A binder to this site on a bacterial HicB family protein had to contend with a surface rich in aspartate and glutamate, interspersed with aromatic and aliphatic side chains and spread over strands, helices and loops. Burying nonpolar groups is generally favorable, whereas stripping water from the carboxylates beside them is costly.

Target sequence: MMKYKGYTGHVKYDDEAKIFHGEVLGIKDVATFQGTTVEEIEQAFKDSVDDYLAFCKERGEEPDRPFSGKFNLRIPPELHAKLSIAAQLQGESLNNYITKMLHKFVA

Starting nanobody (VHH): QWQLVESGGGLVQAGGSLRLSCTASGFTFRVYYFGWYRQTAGNEREWVAFISYRGSTKYADSVKGRFTISRDNAKNTVYLQMNSLKPEDTAVYYCAASNSDFRLRFKYWGQGTPVTVSS

Backbone model:
Amino acid sequence: MMKYKGYTGHVKYDDEAKIFHGEVLGIKDVATFQGTTVEEIEQAFKDSVDDYLAFCKERGEEPDRPFSGKFNLRIPPELHAKLSIAAQLQGESLNNYITKMLHKFVA
Amino acid sequence: QWQLVESGGGLVQAGGSLRLSCTASGFTFRVYYFGWYRQTAGNEREWVAFISYRGSTKYADSVKGRFTISRDNAKNTVYLQMNSLKPEDTAVYYCAASNSDFRLRFKYWGQGTPVTVSS
Repeated sequence: MMKYKGYTGHVKYDDEAKIFHGEVLGIKDVATFQGTTVEEIEQAFKDSVDDYLAFCKERGEEPDRPFSGKFNLRIPPELHAKLSIAAQLQGESLNNYITKMLHKFVA
Repeated sequence: QWQLVESGGGLVQAGGSLRLSCTASGFTFRVYYFGWYRQTAGNEREWVAFISYRGSTKYADSVKGRFTISRDNAKNTVYLQMNSLKPEDTAVYYCAASNSDFRLRFKYWGQGTPVTVSS
């Protein structure tokens, strides 16, 4: 995956259009970019990020932060209690316990 | 270096037709989005038409049914066919291009070609 100014770009091959198609990850808006070579798709990604940042500045809005490792999660109170109890029984913080569980399922 | 060059503007009577051309160089044309904008003195540029790299099109309500945007990837050229022209279509027409799609923001602009529609 490509990285620029703290943002990540994901690229896939579009076999119908015979091009590379990319998307900027970790922002609420949809931002896509295209290219036909490695150099072209890399520059398109950087341009897409720069365009996003310029737009945020023009509107006086804070850009979405790249993946910081912090995010808000809403879960049912009963699940929250179960996770807290499970973490306590393992002798771990809630944050560490949840992190380990998530690693199992996304890795 | 990239370049966008508009042509085909001029003077035409109301009810007439014109075809504008925008020739692009310095780009990999087939991965670019293109748009046409127009501007009258003292006003902001007004969006007219859009074409995606896949050929999907959109139009401003004021030109829908009268204007057609098209592209020829072999000639690196975008066209705006303008039919049933009205005096209010009088403006400088600009070609715009981008290879990224974030809220249809365009990064590259041509110099403009003037169109005058007389009554």

Residues were numbered sequentially along each chain, not by an antibody scheme. All structures and effects on binding were computed by a structure prediction model, and none was measured. Each candidate was made from the running best, initially the starting nanobody, which could not be placed reliably on the target.

The first candidate carried R30I in CDR1, replacing an arginine of unknown contacts with a branched hydrocarbon. Under R30I, predicted affinity hardly moved. The binding mode remained uncertain, and the mutation was dropped.

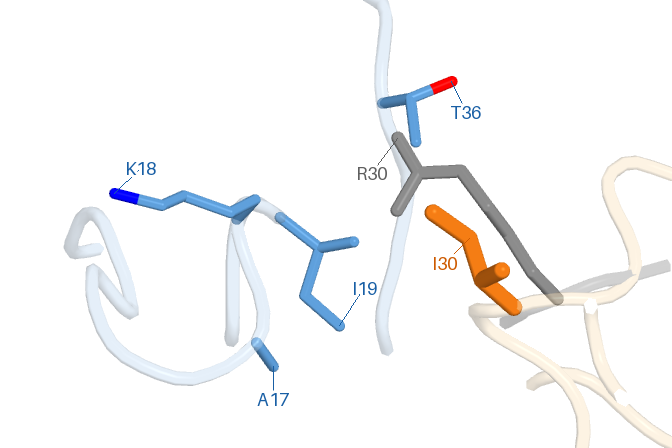
R30I is shown with target A17, K18, I19 and T36, with the old side chain gray, the new one orange and target residues blue. Dashes in these pictures mark polar contacts in a single prediction; some don't hold up in repeat predictions, and the text doesn't count them.

Y108H put a smaller ring in CDR3, where the tyrosine had no assignable partners. The model indicated essentially unaltered binding. No dependable pose emerged, and Y108 stayed.

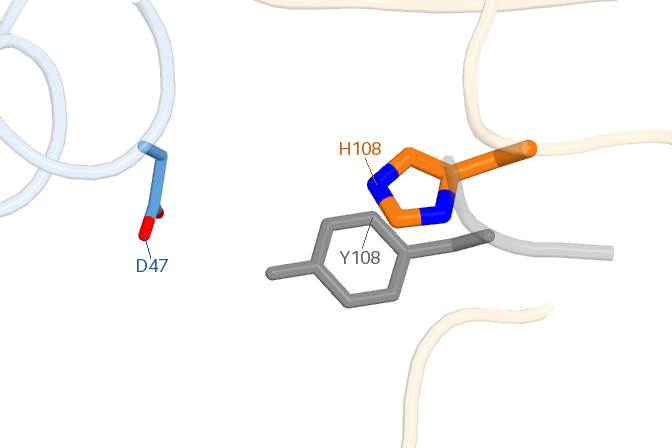
Y108H is shown with target D47.

Y33F removed a hydroxyl from CDR1, again with no known contacts. Predicted affinity following Y33F turned out about the same. Without a settled complex, the role of the hydroxyl could not be judged, and tyrosine was kept.

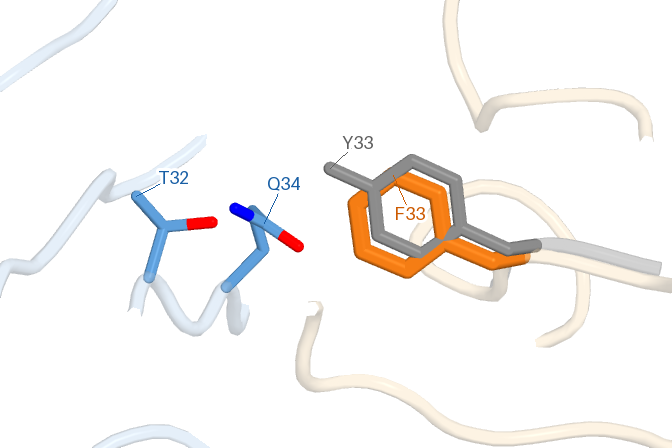
Y33F is shown with target T32 and Q34.

T28W exchanged a small polar CDR1 residue for a bulky indole. For T28W, the model expected binding to fall. Neither version had reliable contacts to explain the loss, and the mutation was discarded.

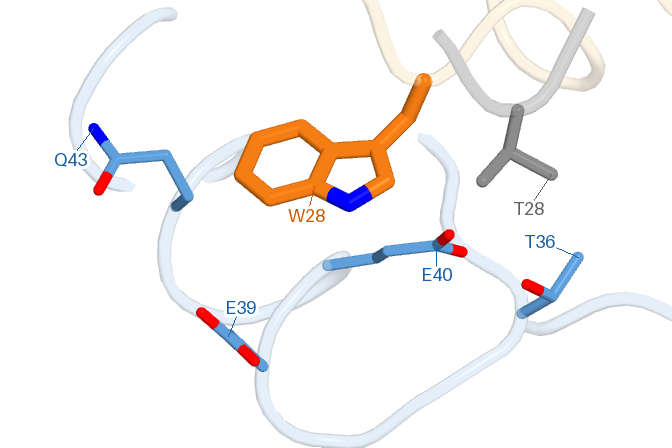
T28W is shown with target T36, E39, E40 and Q43.

V31T added polarity to CDR1 while preserving side-chain shape. Checked in silico, it looked neutral. Placement was still unresolved, and the starting nanobody remained the running best.

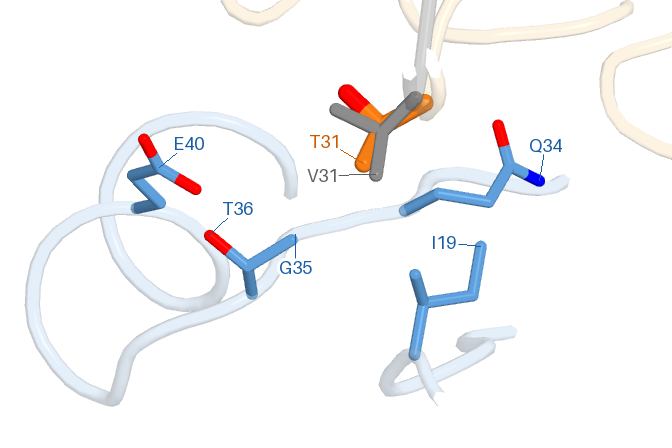
V31T is shown with target I19, Q34, G35, T36 and E40.

T28R and R30D together shifted a positive charge along CDR1 and introduced a negative one. Under this pair, predicted affinity moved downward, and neither was kept. An added carboxylate might have suited the acidic target poorly, but no trustworthy pose supported this, and the two effects were inseparable.

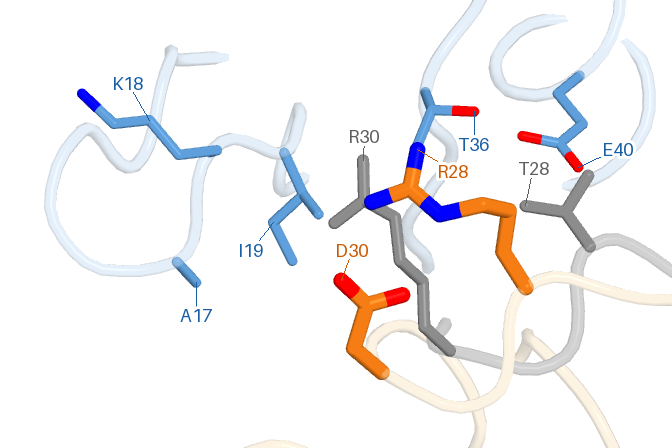
T28R and R30D are shown with target A17, K18, I19, T36 and E40.

Y53N removed an aromatic ring from CDR2 while N99W added one to CDR3. The model reported impaired binding. With the interface still undefined, the loss could be assigned to neither mutation, and both were dropped.

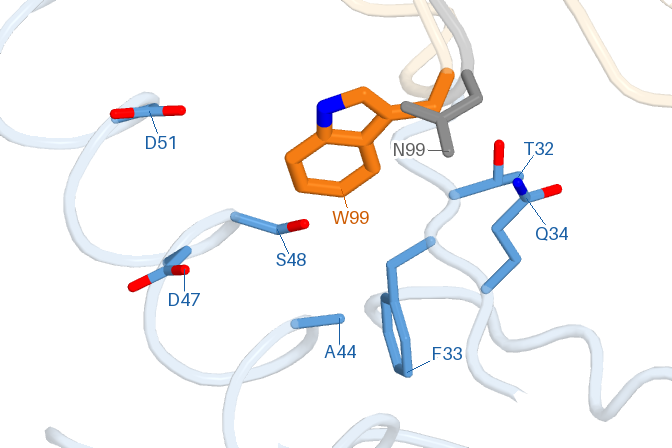
N99W is shown with target T32, F33, Q34, D47, S48 and D51, with the old binder laid onto the new pose.

S100Y replaced a CDR3 serine of undetermined contacts with a phenol ring. Predicted affinity turned out far higher, and this candidate became the running best. The nanobody now adopted a well-defined pose, with Y100 resting against target F33, D47, S48 and D51. Tyrosine plausibly anchored the loop between strand and helix, offering a broad face to F33 while tolerating the polar neighbors.

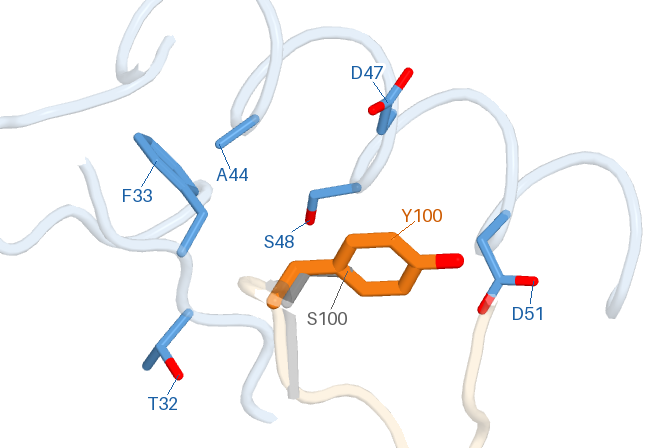
S100Y is shown with target T32, F33, A44, D47, S48 and D51.

The next candidate combined V31Y in CDR1 with R103W in CDR3. V31 had touched target I19, Q34 and G35, while R103 had formed a salt bridge with target D29 and lain against F55. The model expected binding to fall sharply. The defined pose vanished, and both mutations were rejected. Crowding at position 31, loss of the salt bridge, or both could have been responsible.

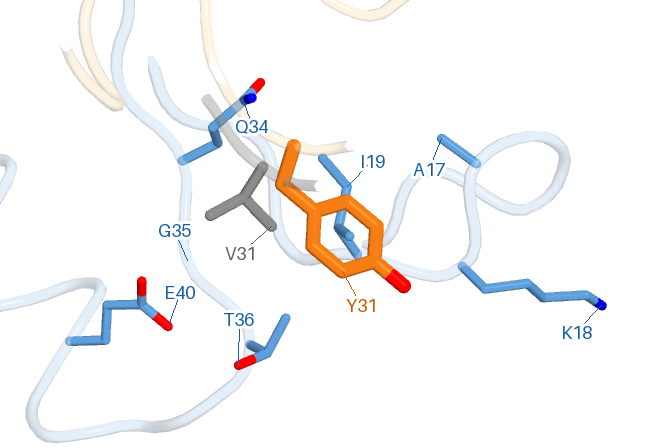
V31Y is shown with target residues including I19, Q34, G35, T36 and E40.

V31S shortened the same valine, which lay against target I19, Q34 and G35. Checked in silico, it made little difference, and valine stayed. Serine retained contact with I19 and G35 and hydrogen-bonded to target E40, while binder T28 lost its own bond to E40 and met target T36. One polar contact had apparently been traded for another.

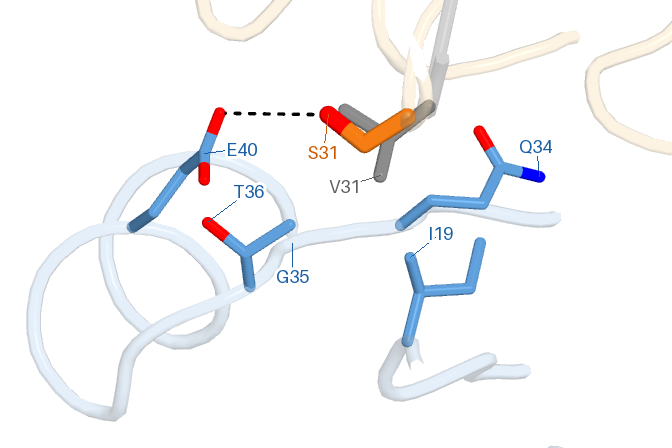
V31S is shown with target I19, Q34, G35, T36 and E40.

D101L replaced a CDR3 aspartate whose backbone was hydrogen-bonded to the backbone of target T32. Under D101L, predicted affinity moved strongly upward, and the mutation joined S100Y in the running best. Leucine kept that bond, and binder V31 gained a backbone hydrogen bond to target Q34. These contacts scarcely explained so large a gain. Removing a negative charge near an acidic surface may have helped, as may leucine's nonpolar character or its greater preference for an extended backbone.

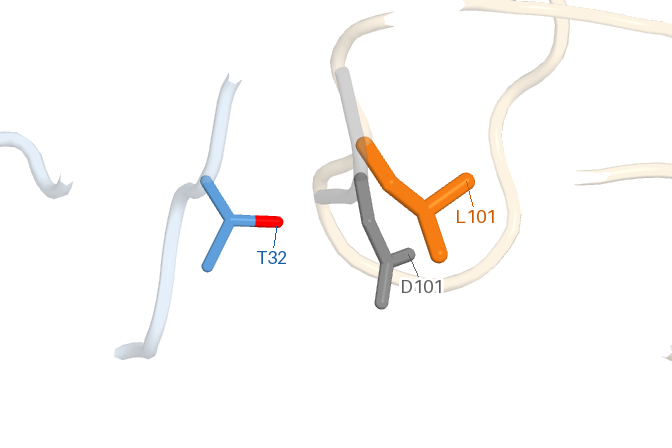
D101L is shown with target T32.

V31H substituted an imidazole for the valine, which touched target I19, Q34 and G35 and now had the backbone bond to Q34. The model indicated impaired binding, and valine was retained. Histidine preserved those contacts, reached target T36 and hydrogen-bonded to E40. However, binder T28 lost its bond to E40 and binder Y53 no longer rested on target H21, although binder R103 was relieved of a close approach to target R59. The larger ring probably unsettled its neighbors at a cost exceeding what it added.

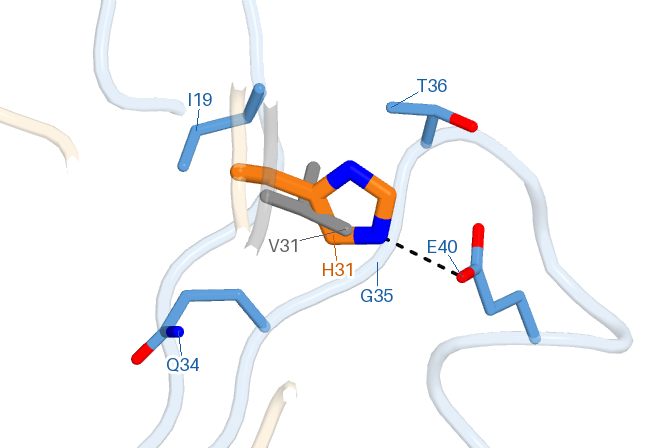
V31H is shown with target I19, Q34, G35, T36 and E40.

T28H was paired with Y100M. T28 had hydrogen-bonded to target E40, and Y100 had lain against target F33, D47, S48 and D51. Predicted affinity turned out far lower, and neither mutation was kept. H28 touched and hydrogen-bonded to target T36 and E40, and M100 met the same residues as tyrosine, so the contacts alone did not explain the loss. Flexible methionine may have been a poor substitute for a rigid ring, or position 28 may have resisted enlargement.

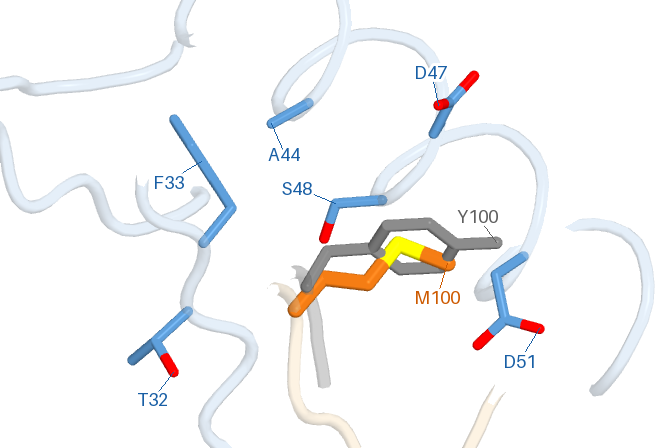
Y100M is shown with target T32, F33, A44, D47, S48 and D51.

R103I removed the arginine that paired with target D29 and touched F55, but also sat near the positive charge of target R59. For R103I, the model expected binding to fall, and arginine stayed. Isoleucine contacted D29 and F55 without a salt bridge, suggesting that the ion pair had been worth more than any repulsion from R59 had cost.

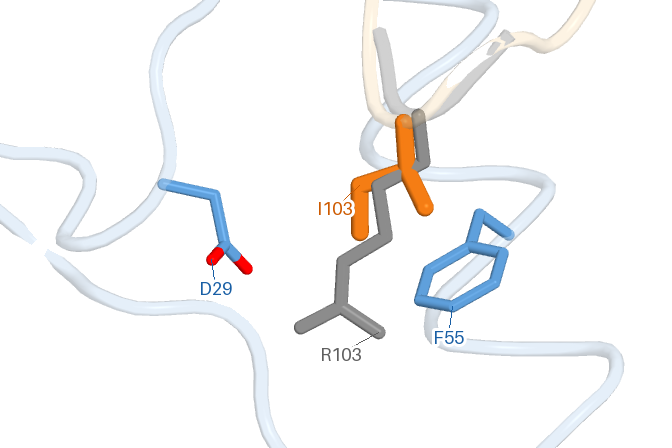
R103I is shown with target D29 and F55.

V31H was then combined with L101N, altering the valine beside target I19, Q34 and G35 and the leucine backbone-bonded to target T32. Checked in silico, the pair looked like a major downgrade and was discarded. H31 touched target I19, Q34 and T36 and bonded to E40, while binder T28 and Y53 suffered the same losses as before. N101 kept the backbone bond. Because the drop exceeded that for V31H alone, leucine probably offered something beyond the absence of charge.

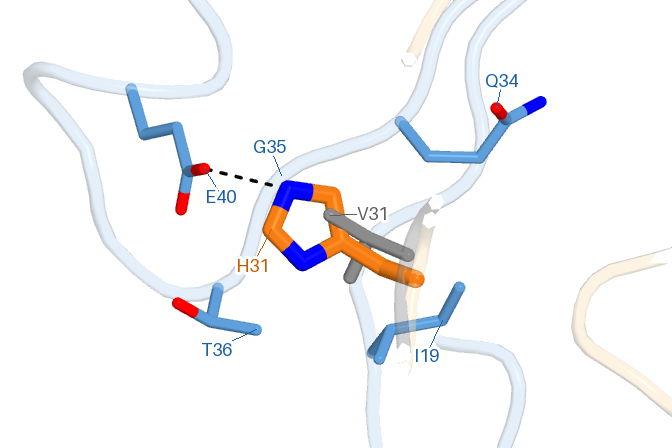
V31H is shown with target I19, Q34, G35, T36 and E40.

R30I in CDR1 was combined with F102H in CDR3. R30 had hydrogen-bonded to the backbone of target A17 and K18 and touched I19, while F102 had lain against target D29, A31, Y52 and F55. Under this pair, predicted affinity moved upward, and both were adopted. I30 lay against target I19 and T36, and H102 kept the phenylalanine's partners while adding a hydrogen bond to D29. Either change could have helped, since the earlier neutral result for R30I came from a nanobody without a defined pose.

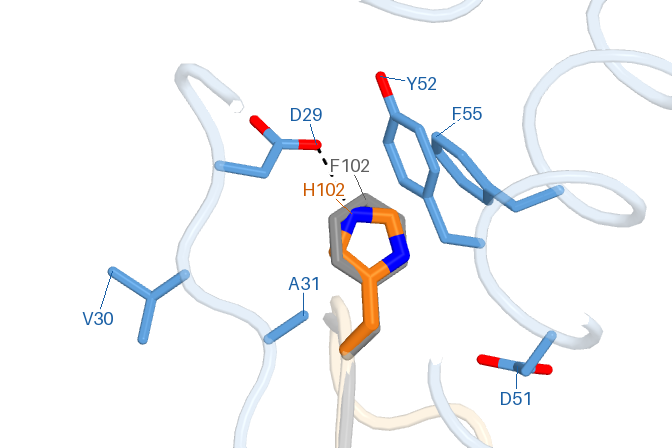
F102H is shown with target D29, V30, A31, D51, Y52 and F55.

This candidate, carrying R30I, S100Y, D101L and F102H, was the best overall, with a confidently modelled interface and far better predicted binding than the start.

Final sequence: QWQLVESGGGLVQAGGSLRLSCTASGFTFIVYYFGWYRQTAGNEREWVAFISYRGSTKYADSVKGRFTISRDNAKNTVYLQMNSLKPEDTAVYYCAASNYLHRLRFKYWGQGTPVTVSS

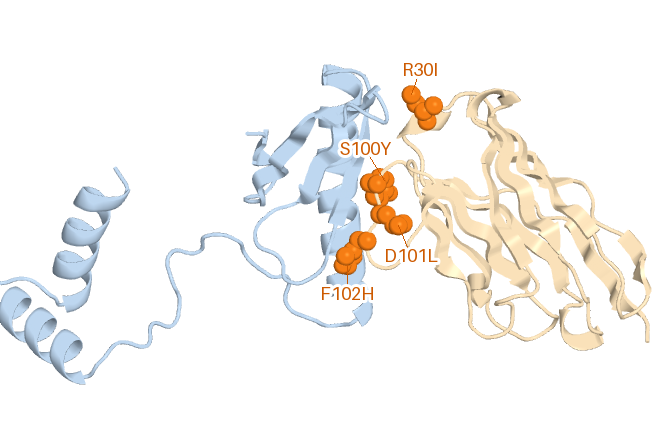
The final complex is shown with the target pale blue, the binder pale orange and the side chains differing from the start as orange spheres.

The predictions favored a CDR3 that paired its backbone with the target strand, through N99 to Q34 and L101 to T32. The largest gains came from tyrosine at binder position 100, against target F33 and the adjacent helix, and from leucine at 101. A polar ring at 102 and an aliphatic residue at 30 were favored as a pair. Basic binder residues met the target's carboxylates: R103 paired with D29, R54 with D14 and E16, R105 with D51 and E58, and K107 with D47, although only R103 was varied. Binder Y33 hydrogen-bonded to target T32 and Q34, and binder Y53 to target D14 and H21.

In CDR1, the predictions favored keeping threonine at 28 and a small residue such as valine or serine at 31. They argued against bulk at either position, aspartate or probably asparagine at 101, and loss of the positive charge at 103.